The starting design is a 126-residue nanobody modelled against an Amylibacter acetolactate synthase sequence, possibly a single domain of the protein. Every structure and binding outcome here is computed, and none is measured. Numbering runs sequentially along each chain, not by an antibody scheme.

Target: MIKYGAIGLLAFAGGAMAQPVPDLPSGLVVQLYDLRQIVEDGEPSLLYLGFLADDLSSVEYETASVDLDYLCENFALAEVAQSGQETDEVSIRIMDQPIAYGDADPDVKQFMSFYDITTGQCTWH

Starting nanobody: EVQLVESGGGLVQPGGSLRLSCAASGRSLYRYNVAWFRQAPGQEREFVAGISNGGASILYADSVRGRFTNSRDNSKNTLYLQMNSLRAEDTAVYYCAAAEGRSYPELYDPSYFDYWGQGTLVTVSS

This is the structural model for those sequences.
């Protein structure tokens, strides 16, 4: 079974409120664009976070990787804890244009990382 | 388990274009590192283009860079390889491959790939 739906920010009446996006170490300004819980039979459960950035033109991978780690530790783990859903992995994308979850578009500048969070900490994969 | 089926191969003149498709079924390609390989007669399989790291890393062999474009449409669970400015040396059977993985690995080694399509023949000849 494969799920592609978004889960999270819309459960206002009885659910947790979405947390604010923290200031990033690089000073890059991002907004949460997409949040999805992905459950597929035989696969680790995955929280996907897609962030839109104002300007990535001068951002290099080394800087972006620090921001991605920071978002995992300081946003994603808190999101998992608030949801109460058992989550094995986190994936985080920072992109300069909206692209659909799961798409690969060579014309969009983007950075992404995957993390194992089963230990309670973000371990880069 | 994912199953992969390539299509779009054929005979084309030098300088021409073809678009290959790799339709996946069984599981979503999002969680896999995916790549196109090709094999000419008497040669080993050669890396052509890959997509890793959830789509954030799109890679090309030097021999095809600037001529081929690799992309993925997740809603169709399909990879595409747009091949432009084709040359005789591009003649080969093209294979789609998928490997379970998370972040960016080296995609050039076919031994990393668990799932393979049957291949589609591209012939570039006048």
């Amino acid at each position: 079974m494969i799920k592609y739906g978004a889960i999270g920010l819309l459960a206002f009446a009885g659910g947790a409120m979405a947390q604010p996006v923290p200031d990033l170490p690089s000073g890059l300004v991002v907004q949460l664009y997409d949040l999805r819980q992905i459950v597929e039979d035989g696969e680790p459960s995955l929280l996907y976070l897609g962030f839109l950035a104002d300007d990535l033109s001068s951002v290099e991978y080394e800087t972006a990787s620090v921001d991605l780690d920071y978002l995992c530790e300081n946003f994603a783990l808190a999101e998992v804890a608030q949801s109460g859903q058992e989550t094995d992995e986190v994936s985080i994308r920072i992109m300069d244009q909206p692209i659909a979850y799961g798409d690969a578009d060579p014309d969009v500048k983007q950075f992404m990382s995957f993390y194992d969070i089963t230990t309670g900490q973000c371990t880069w994969h | 388990e994912v199953q992969l089926v390539e299509s779009g191969g054929g005979l084309v003149q030098p300088g021409g274009s073809l678009r290959l498709s790799c339709a996946a079924s069984g599981r979503s390609l999002y969680r896999y590192n995916v790549a196109w390989f090709r094999q000419a007669p008497g040669q080993e399989r050669e890396f052509v283009a890959g997509i890793s790291n959830g789509g954030a890393s799109i890679l090309y062999a030097d021999s095809v860079r600037g001529r081929f474009t690799n992309s993925r449409d997740n809603s169709k669970n399909t990879l595409y390889l747009q091949m432009n400015s084709l040359r005789a040396e591009d003649t080969a059977v093209y294979y789609c491959a998928a490997a379970e993985g998370r972040s960016y690995p080296e995609l050039y080694d076919p031994s990393y790939f668990d799932y393979w399509g049957q291949g589609t023949l591209v012939t570039v000849s006048s």

In CDR1, Tyr30 lies against target Leu46, Tyr101, Met112 and Phe114, while Arg27 and Arg31 pair with target Glu43 and Glu40. CDR2 and the nearby framework follow the target from Tyr101 to Met112. CDR3 reaches target Glu89 and the C-terminal Trp124 and His125.

Round 1 changes binder Tyr30 to Ser. Besides its ring contacts, the tyrosine hydrogen bonds to target Ser91. The variant ranks worse, and the start remains the parent sequence. No reliable pose emerges, probably because serine is too small to cover the surface under the ring.

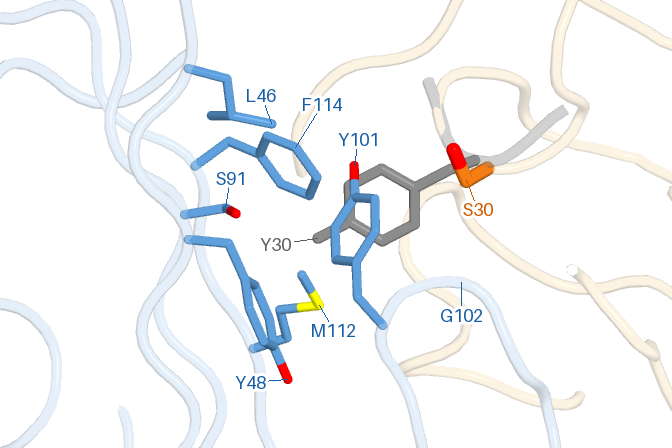
Tyr30 to Ser near target Leu46, Tyr101, Met112 and Phe114, with the old side chain gray, the new one orange and target residues blue. The close-ups each come from a single predicted structure, whose polar contacts are dashed; the text counts only contacts that most of the models share.

Round 2 takes binder Arg31 to Lys. The arginine pairs with target Glu40, touches Glu43 and Leu46, and hydrogen bonds to the Pro44 backbone. The result is a predicted loss, with the nanobody's placement uncertain. Lysine keeps the charge, so the site seems to depend on arginine's broad, hydrogen-bonding guanidinium group.

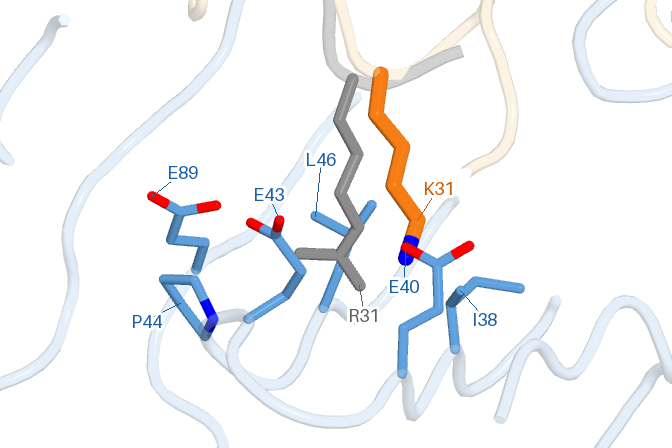
Arg31 to Lys, overlaid on the parent pose, near target Glu40, Glu43, Pro44 and Leu46.

Round 3 changes Gly54 to Leu in CDR2, where the backbone hydrogen bonds to target Arg93. This is a poorer predicted binder, without a dependable pose. A bulky side chain may not fit where the backbone approaches so closely.

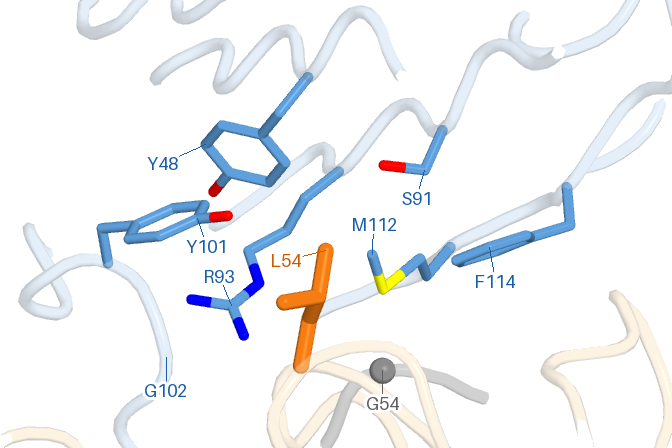
Gly54 to Leu near target Arg93, Met112 and Phe114.

Round 4 combines Asn53 to Gln in CDR2 with Tyr104 to Pro in CDR3. The asparagine only grazes target Met112 and Phe114, and the tyrosine has no consistent contact. The pair ranks better and is carried forward. The pose shifts, with Gln53 resting on target Phe114 and Pro104 on target Tyr61. Binder Tyr30 leaves target Leu46 and Ser91 and bonds to Arg93, while the backbone of binder Ser28 bonds to target Glu43. The new packing may help, but this round cannot separate the two substitutions.

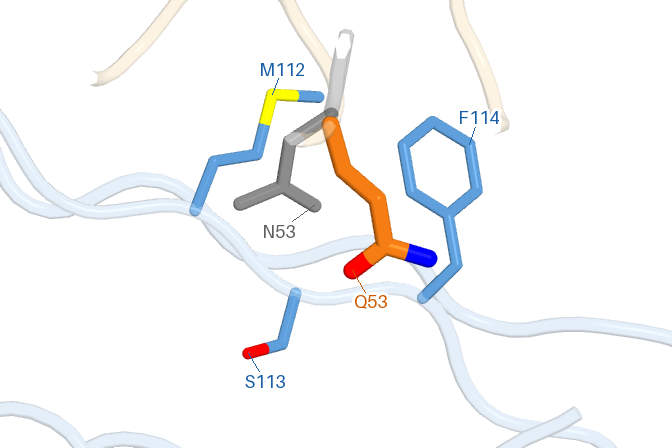
Asn53 to Gln beside target Met112, Ser113 and Phe114.

Round 5 changes Ser103 to Ile in CDR3. In the shifted pose, the serine's backbone hydrogen bonds to target Tyr61. The substitution is predicted to boost binding and joins the parent sequence. Isoleucine only brushes that tyrosine, so the contacts do not explain the gain.

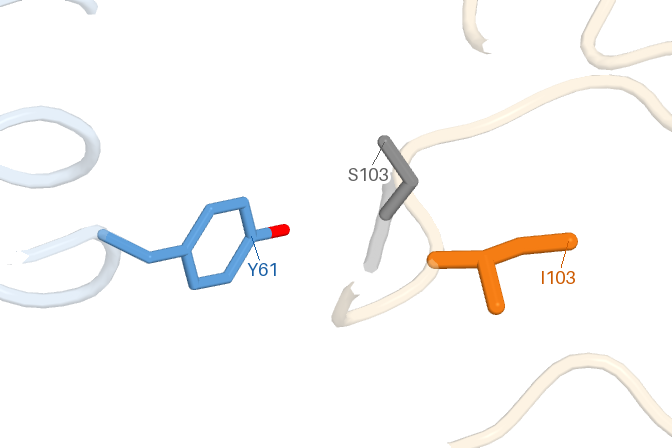
Ser103 to Ile beside target Tyr61.

Round 6 takes binder Gln53 to Leu. The glutamine lies on target Phe114 and hydrogen bonds to the His125 backbone. A large predicted loss follows. Leucine still meets the phenylalanine but has no polar group, which suggests that packing alone is not enough here.

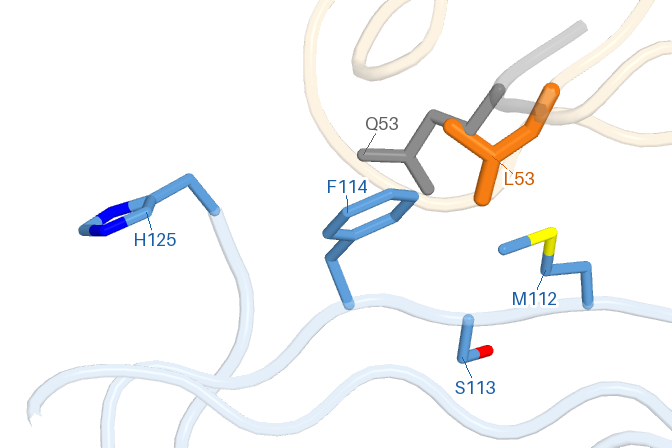
Gln53 to Leu near target Phe114 and His125.

Round 7 changes Glu100 to Arg in CDR3, replacing a residue that leans on target His125. The variant is a better predicted binder and becomes the parent sequence. Arg100 forms a salt bridge with target Glu89. Binder Arg31 gains a bridge to target Glu40, while binder Arg27 trades its bridges to target Glu43 and Glu89 for a bond to the Gly42 backbone. A positive charge probably suits this acidic patch better than a negative one.

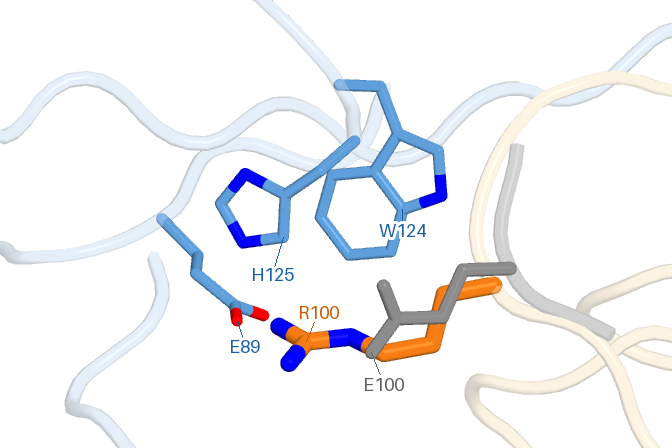
Glu100 to Arg near target Glu89, Trp124 and His125.

In round 8, the substitution is Pro105 to Gly in CDR3, where the proline sits against target Tyr61. It ranks worse. Glycine makes no lasting contact, and its flexibility may also loosen the loop.

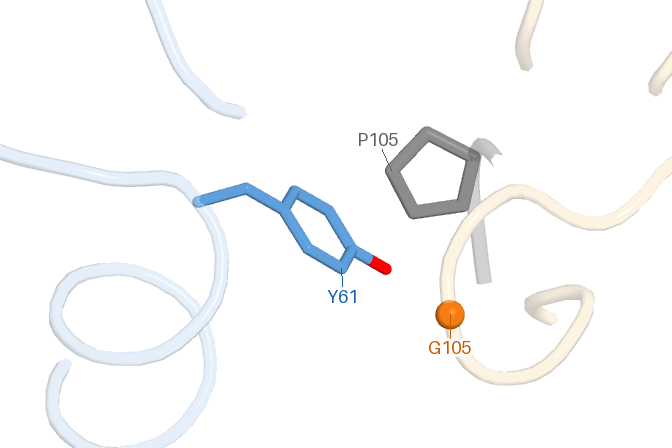
Pro105 to Gly beside target Tyr61, with the parent overlaid on the variant's pose.

Round 9 changes Ser28 to Thr in CDR1, where the backbone hydrogen bonds to target Glu43. Predicted binding is essentially unchanged, and serine stays. Threonine keeps that bond and adds a side-chain hydrogen bond and packing with the same glutamate. Extra contacts with this loop residue apparently count for little.

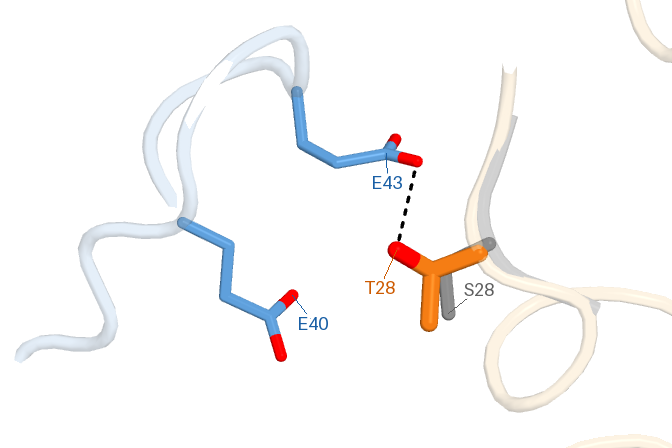
Ser28 to Thr near target Glu40 and Glu43.

Round 10 takes Arg102 to Lys in CDR3. The arginine now touches target Tyr61 and Ser65, pairs with Asp69 and hydrogen bonds to Ser113. This brings a predicted gain, and lysine is kept. It lies against target Tyr61 and Trp124 and hydrogen bonds to Ser65, while binder Arg100 settles onto target His125. The slimmer side chain may fit well enough beside the aromatic rings to outweigh the lost salt bridge.

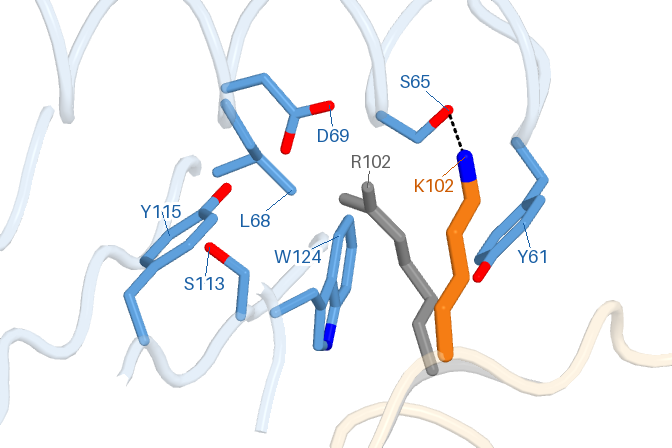
Arg102 to Lys near target Tyr61, Ser65, Asp69 and Trp124.

Round 11 changes binder Gln53 to Tyr. In this parent sequence, the glutamine touches target Phe114 and hydrogen bonds to Trp124 and the His125 backbone. The variant ranks far worse. The ring lies against target Ser91 and Met112 instead, the pose shifts, and binder Tyr30 loses its hold on target Asp103 and Phe114. Tyrosine seems both to forfeit the glutamine's bonds and to disturb CDR1.

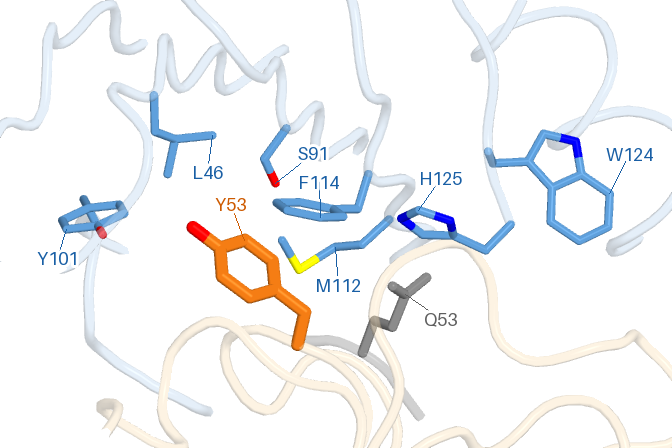
Gln53 to Tyr near target Ser91, Met112, Phe114, Trp124 and His125.

Round 12 applies binder Tyr30 to Ser to the current parent sequence. The tyrosine now hydrogen bonds to target Arg93 and the Gly102 and Asp103 backbones, and lies along Tyr101 to Asp103 and Phe114. The substitution is predicted to diminish binding sharply. As in round 1, the nanobody cannot be placed with confidence, consistent with tyrosine anchoring both poses.

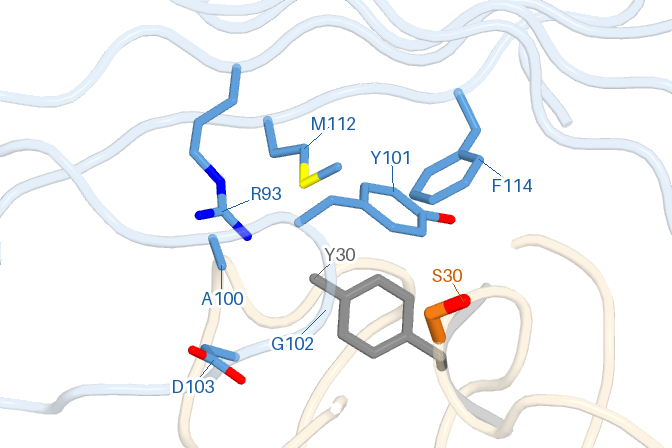
Tyr30 to Ser near target Arg93, Tyr101, Gly102, Asp103 and Phe114.

Round 13 changes binder Gly54 to Ala, with the glycine backbone still bonded to target Arg93. The predicted loss is large. Alanine touches target Met112 but lacks that bond, and binder Tyr30 parts from target Asp103 and Phe114. Taken with the leucine result, this suggests that even a methyl group crowds the site.

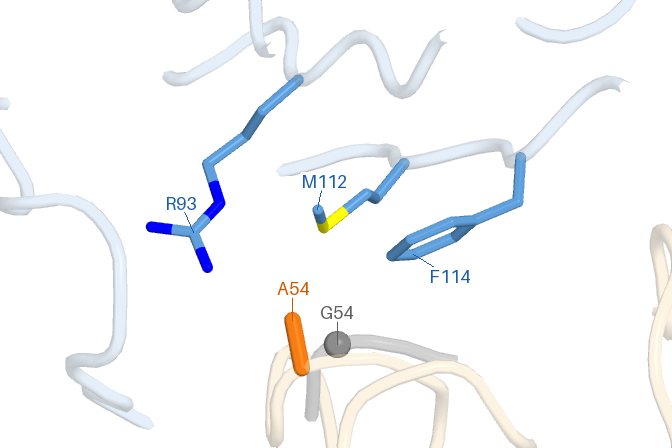
Gly54 to Ala near target Arg93, Met112 and Phe114.

Round 14 pairs Arg31 to Tyr in CDR1 with Glu106 to Asp in CDR3. The arginine now bridges to target Glu40, Glu43 and Glu89, touches Leu46 and Phe114, and bonds to Tyr101 and the Pro44 backbone. Binder Glu106 has no regular target partner. This is a much poorer predicted binder, with no trustworthy pose. Removing the positive charge from the acidic cluster is the likelier cause, though neither substitution is tested alone.

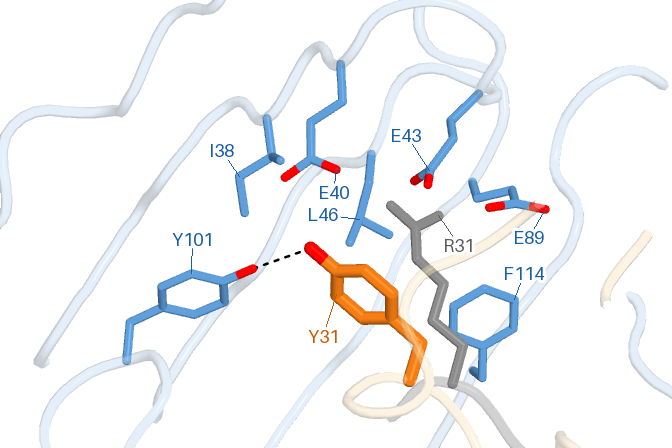
Arg31 to Tyr near target Glu40, Glu43, Leu46 and Glu89.

Round 15 takes Gly101 to Tyr in CDR3, where the glycine just skims target Trp124 and His125. It ranks far worse. The new tyrosine bonds to target Glu89 and spreads over Phe114, Tyr115, Asp116 and Trp124. Binder Arg100 gains a bridge to target Glu43 but stops resting on His125, and binder Asn74 loses its bond to the target Gly102 backbone. The ring may make its contacts at the expense of more useful ones, or the loop may need glycine's flexibility.

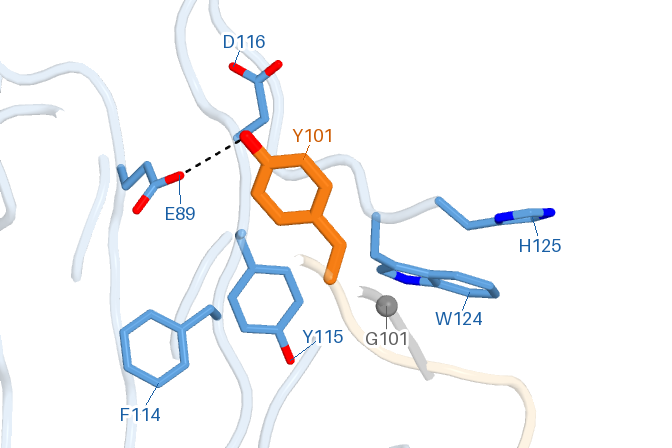
Binder Gly101 to Tyr near target Glu89, Phe114, Tyr115, Asp116 and Trp124.

Round 16 combines Ile103 to Val and Pro105 to Ala in CDR3. The isoleucine grazes target Tyr61, and the proline rests against it. Together the substitutions are predicted to diminish binding. Valine keeps the faint contact, while alanine holds none. The resemblance to round 8 points to the missing proline, but valine may contribute.

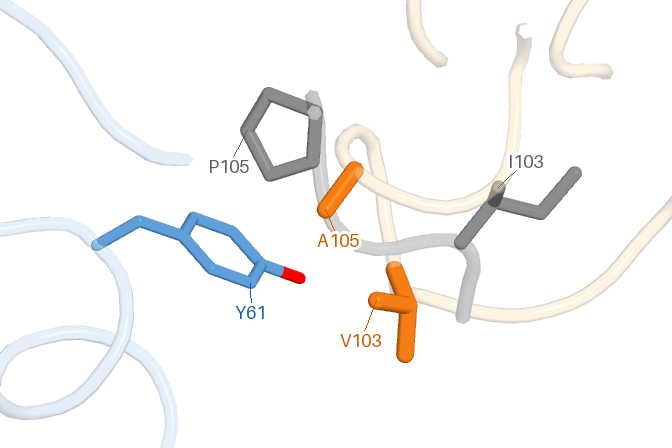
Ile103 to Val and Pro105 to Ala beside target Tyr61.

Round 17 changes binder Gln53 to Asn, shortening the side chain that meets target Phe114, Trp124 and His125. The outcome is a large predicted loss. Asparagine still touches the phenylalanine, but the hydrogen bonds are gone, presumably out of reach. This isolates the value of glutamine in the present parent sequence, while leaving that of binder Pro104 unresolved.

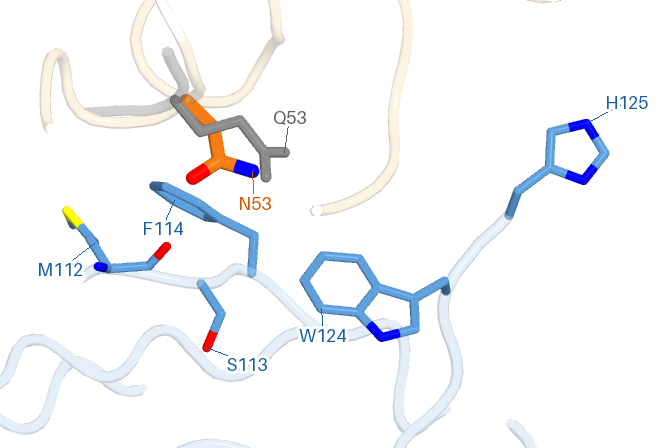
Gln53 to Asn near target Phe114, Trp124 and His125.

The best design overall is the parent sequence from round 10, which ranks far better than the start and has a confidently predicted interface. It carries Asn53 to Gln, Glu100 to Arg, Arg102 to Lys, Ser103 to Ile and Tyr104 to Pro.

Final nanobody: EVQLVESGGGLVQPGGSLRLSCAASGRSLYRYNVAWFRQAPGQEREFVAGISQGGASILYADSVRGRFTNSRDNSKNTLYLQMNSLRAEDTAVYYCAAARGKIPPELYDPSYFDYWGQGTLVTVSS

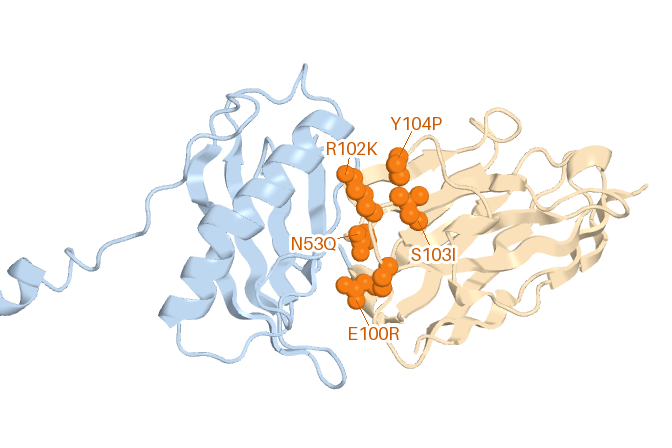
The final complex, with the target pale blue, the binder pale orange and side chains that differ from the start as orange spheres.

Against this target, the predictions favor an aromatic anchor with positive charge nearby. Binder Tyr30 supplies a ring and hydrogen bonds for the site formed by target Arg93, Phe114 and the loop around Gly102. Arginines at binder positions 31 and 100 suit the acidic patch of target Glu40, Glu43 and Glu89. In CDR2, the preference is for glutamine at 53, an amide long enough to reach the target's C terminus, and for glycine at 54, beside target Arg93. In CDR3, lysine at 102 and proline at 105 fit against the target helix at Tyr61, and isoleucine at 103 is favored for unclear reasons.

The predictions argue against shrinking binder position 30, adding bulk at 54 or 101, leaving an acid at 100, or giving up Gln53 or Pro105. They also caution against treating similar side chains as interchangeable: lysine ranks below arginine at 31 but above it at 102, and asparagine falls far short of glutamine at 53.